Biochemist: The target is a DUF3168 domain-containing protein from Hyphomicrobiales: MIAALELQAAVVAHLLADADLAALVGDRIHDSAPRAAAFPSVTFGETGQADWSSDNEAGGEVRLSLHVWSRGVGKREAWTVIGHLMRLLHDAPLSLEAHALVLLRVTFAEVRLDPDGLTEHGVVRVAALVED

The starting binder is a nanobody: EVQLVESGGGLVQPGGSLRLSCAASGFRFEYADMSWVRQAPGKGLEWIGRISYSGTTKYNPSLKSLVTISRDNSKNTLYLQMNSLRAEDTATYYCATGGSSSFIDRMDYWGQGTTVTVSS

The predicted pose of the binder on its target:
């Protein structure tokens, strides 16, 4: 299995298992934005994988983007969801089937009001180092 | 409300076997990594092992030959099988979950424990 796919599956399960995050988003953690999304929700965005194993070791870097969609009062709800994502993903020793997770970290977070003037859009970027 | 309830403890003879259960509710058990931890009388907490949401296990190397962790997602139940028990395995056994870690100090939810006594 490709490391990026395996990592995303482990992240999804990890997020769905958390009761505090579920109290905000329920099971609204989607691979891509659904047509009629309820708020708040989390979707996965761009995913990238770079191989750094040209040396003596087999491994790679996986980058994931998570998007938070919120129509609460101001930016508080979006930042609250992001706070849970950061808690759950920072240094998480997630279990992967075919790969070893060396490091997982949150590298970026922001909230911006979407052009519709109604939706607060959070972005969380995560980087992982994996070995084959 | 997250609840973890251990059962199956009791008195067992040296060399015996015992299976502990942990009934889970209040969260999506099928997506959770689950851990077993024990505390011998007068000692600190000792991590036994973990089973991932997909069934992959990791064990404390010192206990690996003595224990097997399994899960039944249809019953929201975690199991610990212990074999060849010795007096030093006398302890209170806990199941735990939450957070993102197999480290004891980063698990958010714990059961109340079930006591295993290994004695003649």

Which part of the target are we looking at?

Structural biologist: An alanine-rich helical surface and neighbouring loops and strands, mixing hydrophobic and acidic residues. Numbering runs sequentially along each chain, without an antibody scheme. All structures and binding effects here are computed rather than measured, and may be mistaken. The starting nanobody has no reliable placement on the target.

Biochemist: How does D33P, in the binder's CDR1, change binding?

Structural biologist: It erodes predicted binding. Proline removes a charge and constrains the backbone, but neither version docks convincingly, so contacts can't tell us why. The start remains the incumbent, our best design so far.

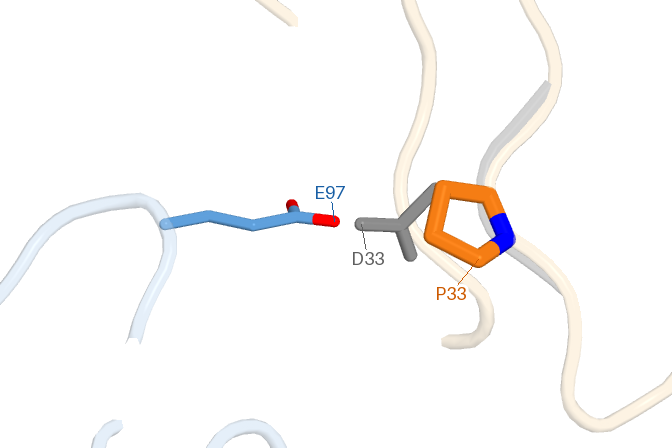
D33P near target Glu97, with the old binder laid onto the new pose; old side chains are gray, new ones orange and target residues blue. These views use one predicted model apiece and draw its polar contacts as dashes; the text follows the consensus of the predictions, so the two can differ.

Biochemist: Summarise the consequence of Y31I, also in CDR1.

Structural biologist: Reduced binding is predicted. A broad aromatic ring gives way to a smaller, branched side chain. That might cost packing surface, though both placements are too uncertain to say.

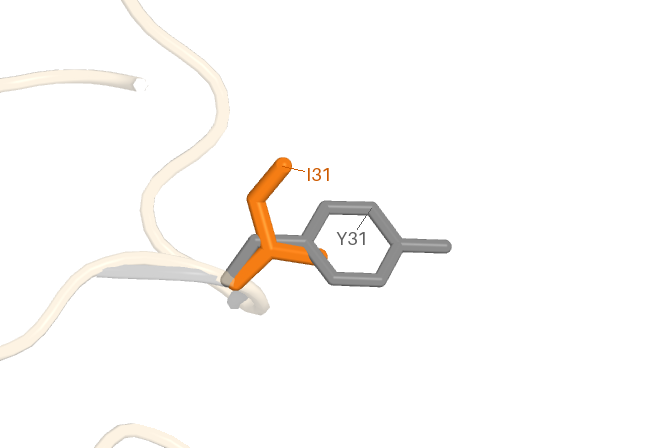
Y31I, with the old binder laid onto the new pose and no target residue close enough to draw.

Biochemist: With R106N in CDR3, would the binder hold on more firmly?

Structural biologist: No, it's expected to hold about as firmly as before. Trading a long, positive side chain for a short, neutral amide leaves the docking unresolved. Arg106 stays.

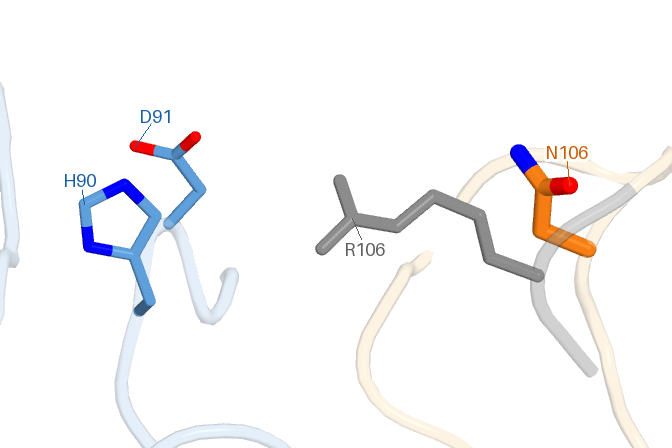
R106N with target His90 and Asp91.

Biochemist: Is S54T, in CDR2, better, worse or the same as the incumbent?

Structural biologist: Better, by prediction. The binder now takes a definite position, with Thr54 hydrogen-bonding to Glu97 in a target loop. Threonine keeps serine's hydroxyl and adds a methyl group, which may help orient that hydroxyl toward the carboxylate. This mutant becomes the incumbent.

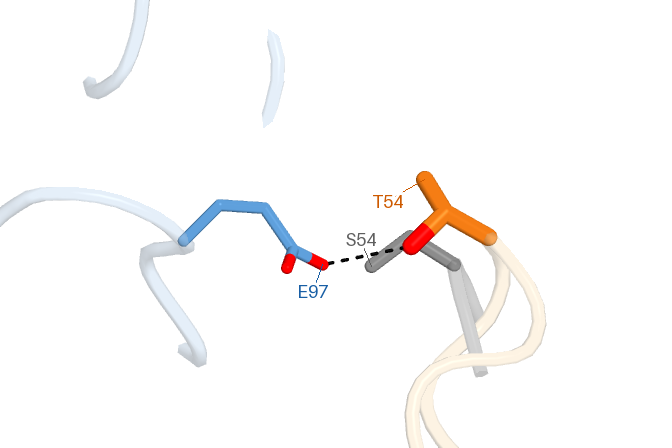
S54T with target Glu97.

Biochemist: On that background, how does D33S change affinity?

Structural biologist: It's predicted to lower it sharply. The incumbent's Asp33 hydrogen-bonds to target Ser95, whereas the mutant can't be placed reliably. Serine may be too short to make that bond, and it lacks the charge that makes aspartate a strong acceptor. Proline couldn't supply such a side-chain bond either.

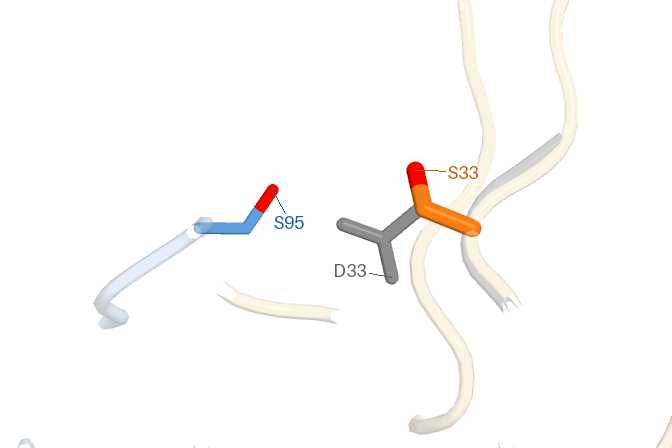
D33S with target Ser95, the mutant laid onto the earlier design's pose.

Biochemist: Would Y31M lose grip on the target?

Structural biologist: Yes, its modelled grip loosens greatly. Binder Tyr31 lies against Ala13, Leu16 and Ala17 of the target helix, and with methionine the docking becomes uncertain. Small alanines leave a shallow surface, which a flat ring plausibly covers better than a flexible chain.

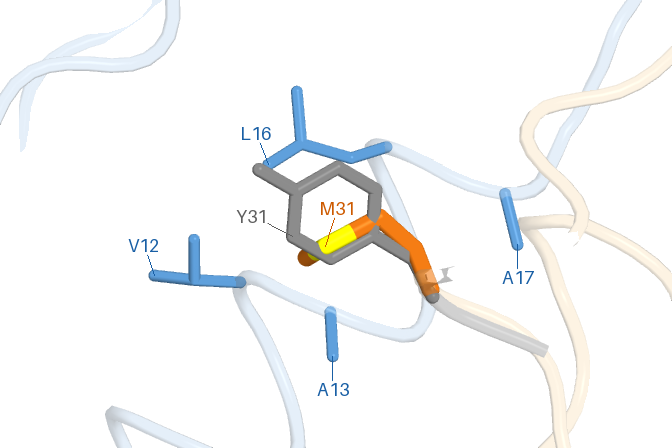
Y31M with target Val12, Ala13, Leu16 and Ala17, the mutant overlaid on the earlier pose.

Biochemist: What does S100K, in CDR3, do to binding?

Structural biologist: It severely erodes predicted binding. Binder Ser100 only grazes target Pro93, yet the lysine mutant has no settled position. Perhaps this spot lies too close to the target to accommodate a long, charged side chain.

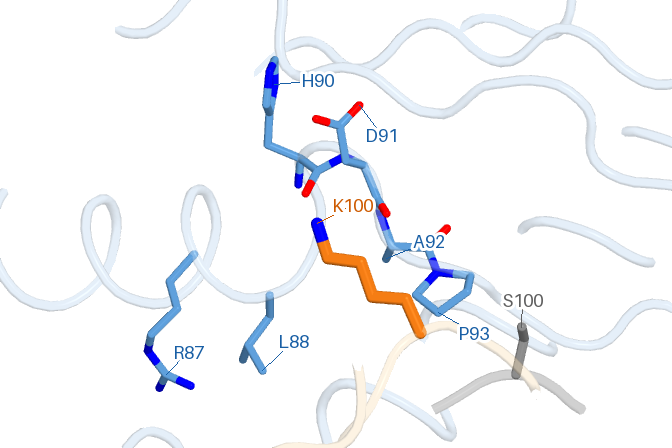
S100K with target residues including Arg87, Asp91 and Pro93, the mutant overlaid on the earlier pose.

Biochemist: And the consequence of E30K, in CDR1?

Structural biologist: Reduced binding, as computed. Binder Glu30 has no consistent partner on the target, and the mutant doesn't dock clearly, so contacts don't explain the loss. Adding positive charge isn't automatically helpful against a site with acidic residues.

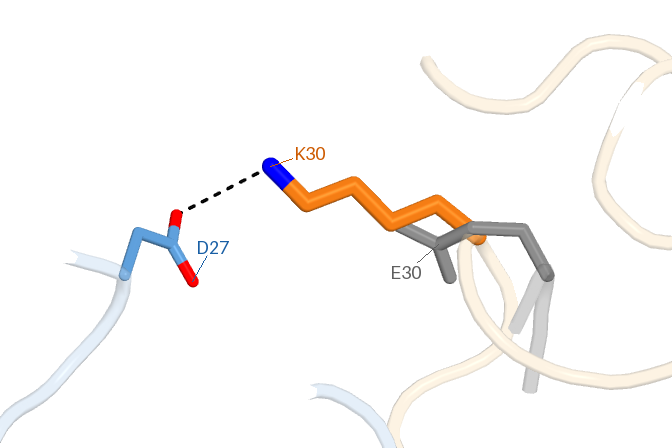
E30K with target Asp27.

Biochemist: Would Y53R, in CDR2, hold the target more firmly?

Structural biologist: No, far less firmly in the prediction. Binder Tyr53 rests against target Ala13, and with arginine no dependable arrangement emerges. An alanine methyl offers a ring some nonpolar contact but nothing to offset a charge, which may be the trouble.

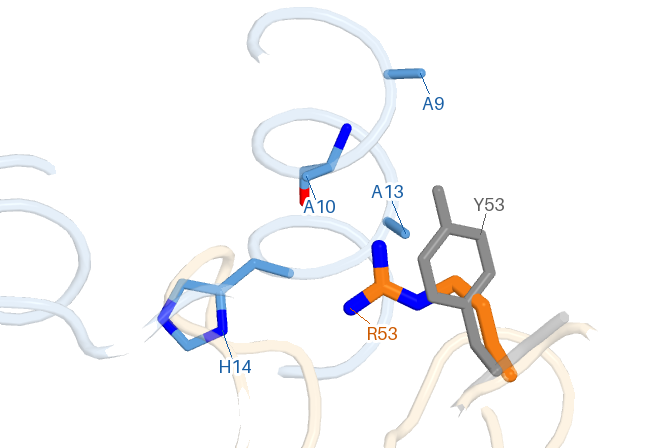
Y53R with target Ala9, Ala10, Ala13 and His14, the mutant overlaid on the earlier pose.

Biochemist: How does Y31L compare with the incumbent?

Structural biologist: Its predicted binding is far worse. Tyrosine's packing against target Ala13, Leu16 and Ala17 gives way to an uncertain placement. Isoleucine, methionine and leucine all fall short, suggesting that hydrophobicity alone isn't enough and tyrosine's shape or reach matters.

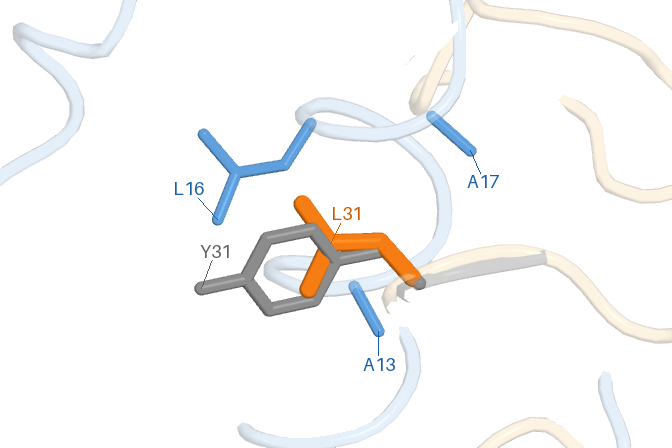
Y31L with target Ala13, Leu16 and Ala17, the mutant overlaid on the earlier pose.

Biochemist: How does Y53F change affinity?

Structural biologist: It lowers the expected affinity a great deal. Phenylalanine retains the ring available to pack against target Ala13, yet the mutant loses its defined docking. Only the hydroxyl is missing, so a polar ring edge may matter, although the contacts reveal no hydrogen bond to account for it.

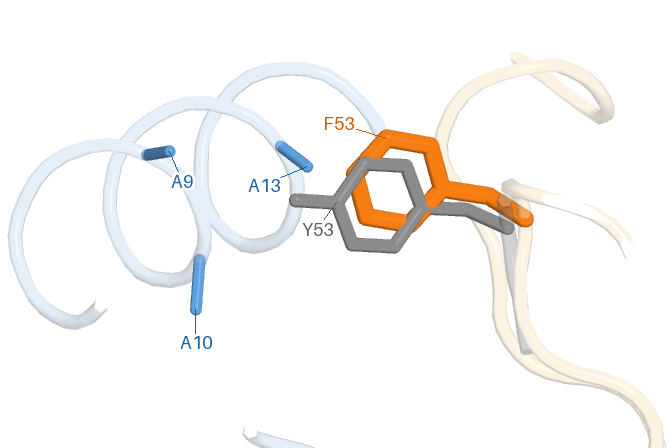
Y53F with target Ala9, Ala10 and Ala13, the mutant overlaid on the earlier pose.

Biochemist: Would Y109R, in CDR3, lose grip?

Structural biologist: No, its predicted grip tightens considerably. Binder Tyr109 merely brushes target Asp20, while arginine forms a salt bridge with it. Binder Ser52 also gains a hydrogen bond to target Glu97, so the benefit may combine charge pairing with better seating of CDR2. The incumbent now carries S54T/Y109R.

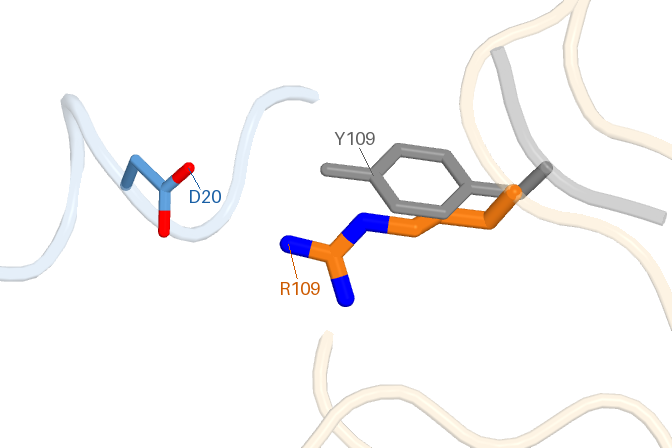
Y109R with target Asp20.

Biochemist: Briefly, how does Y53H change binding?

Structural biologist: It erodes modelled binding. In this incumbent, Tyr53 touches target Ala10 and Ala13, but the smaller histidine reaches only Ala13. Target Glu97 also loses its hydrogen bond with binder Ser52 and its packing with binder Thr56. CDR2 seems to sit less snugly, and the swap isn't kept.

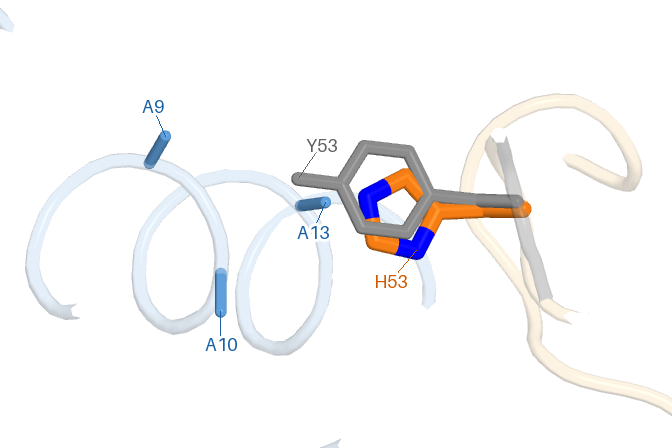
Y53H with target Ala9, Ala10 and Ala13.

Biochemist: Summarise the consequence of R109K.

Structural biologist: Essentially unaltered binding is predicted. Arginine's salt bridge to target Asp20 disappears, and lysine finds no lasting partner. Positive charge in this area may therefore count for more than that particular bridge. The incumbent keeps Arg109.

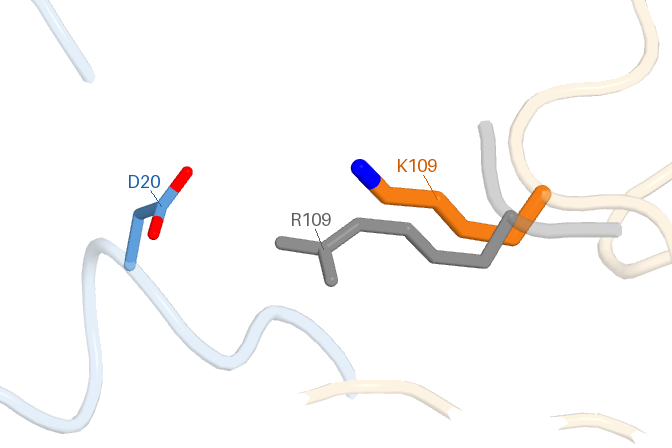
R109K with target Asp20.

Biochemist: With Y53H/S101E/S102R/R109Y, spanning CDR2 and CDR3, would the binder hold on more firmly?

Structural biologist: Yes, more firmly by prediction, and this mutant becomes the incumbent. Where binder Ser102 had no stable contact, Arg102 hydrogen-bonds to the backbone of target Leu101, lies against Val102 and forms a salt bridge with Glu131. Arginine suits these target strands chemically, offering a hydrocarbon stem and a charged, hydrogen-donating tip.

Binder Glu101, like the serine it replaces, has no regular partner. His53 keeps target Ala13 but gives up Ala10, and restoring Tyr109 removes the bridge to target Asp20.

The whole binder shifts, too. Its Arg28 now engages target Leu16 and Ala17, while its Ser52, Thr54 and Thr56 lose hydrogen bonds to target Glu97. Arg102 is a tempting explanation, but no mutant isolates it, so the credit belongs to the combination.

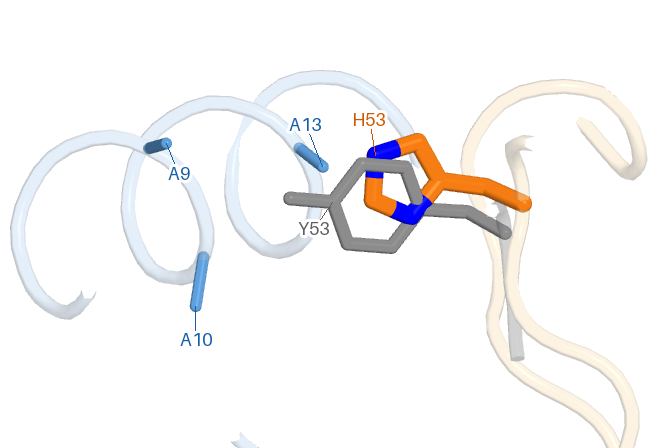
Y53H in the combined mutant, with target Ala9, Ala10 and Ala13.

Biochemist: Which design comes out best overall?

Structural biologist: That one, with far better predicted binding than the start and a confidently modelled interface. Its net swaps are Y53H/S54T/S101E/S102R, giving: EVQLVESGGGLVQPGGSLRLSCAASGFRFEYADMSWVRQAPGKGLEWIGRISHTGTTKYNPSLKSLVTISRDNSKNTLYLQMNSLRAEDTATYYCATGGSERFIDRMDYWGQGTTVTVSS

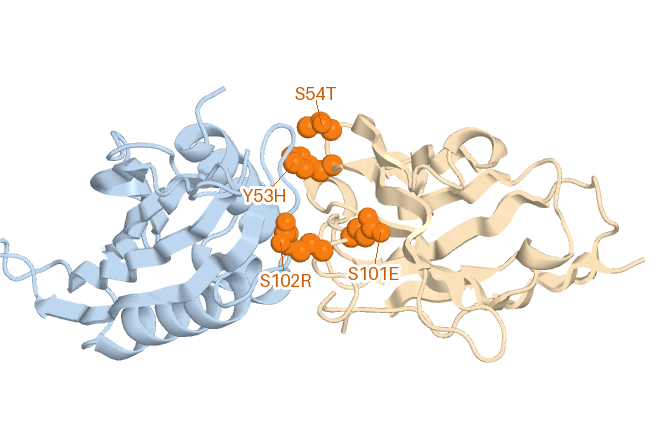
The final complex, with the target pale blue, the binder pale orange and side chains that differ from the start as orange spheres.

Biochemist: So what does this target want from a binder?

Structural biologist: The predictions favor rings on its nonpolar patches and well-placed positive charges beside its acids. In CDR1, Tyr31 covers target Leu16 and Ala17, while binder Arg28 bonds to their backbone and pairs with target Asp27. In CDR2, His53 meets target Ala13, Arg50 and Thr56 engage target Glu97, and Lys58 bonds to the backbone of target Leu96.

In CDR3, small Gly99 and Ser100 fit against target Ser95, and Phe103 covers target Pro93, Leu101 and Val102. Binder Arg102 and Arg106 pair with target Glu131 and Asp91, respectively. Many of these roles rest on the modelled structure alone, and replacing Arg106 makes little difference in the starting design.

The predictions also favor keeping binder Glu30, Asp33 and Thr54, though that evidence precedes the shift. They disfavor aliphatic replacements for Tyr31, lysine at 100, and arginine or phenylalanine at 53. That position appears to prefer a ring with a polar group: tyrosine wins the direct comparisons, and histidine comes out ahead only alongside the CDR3 swaps.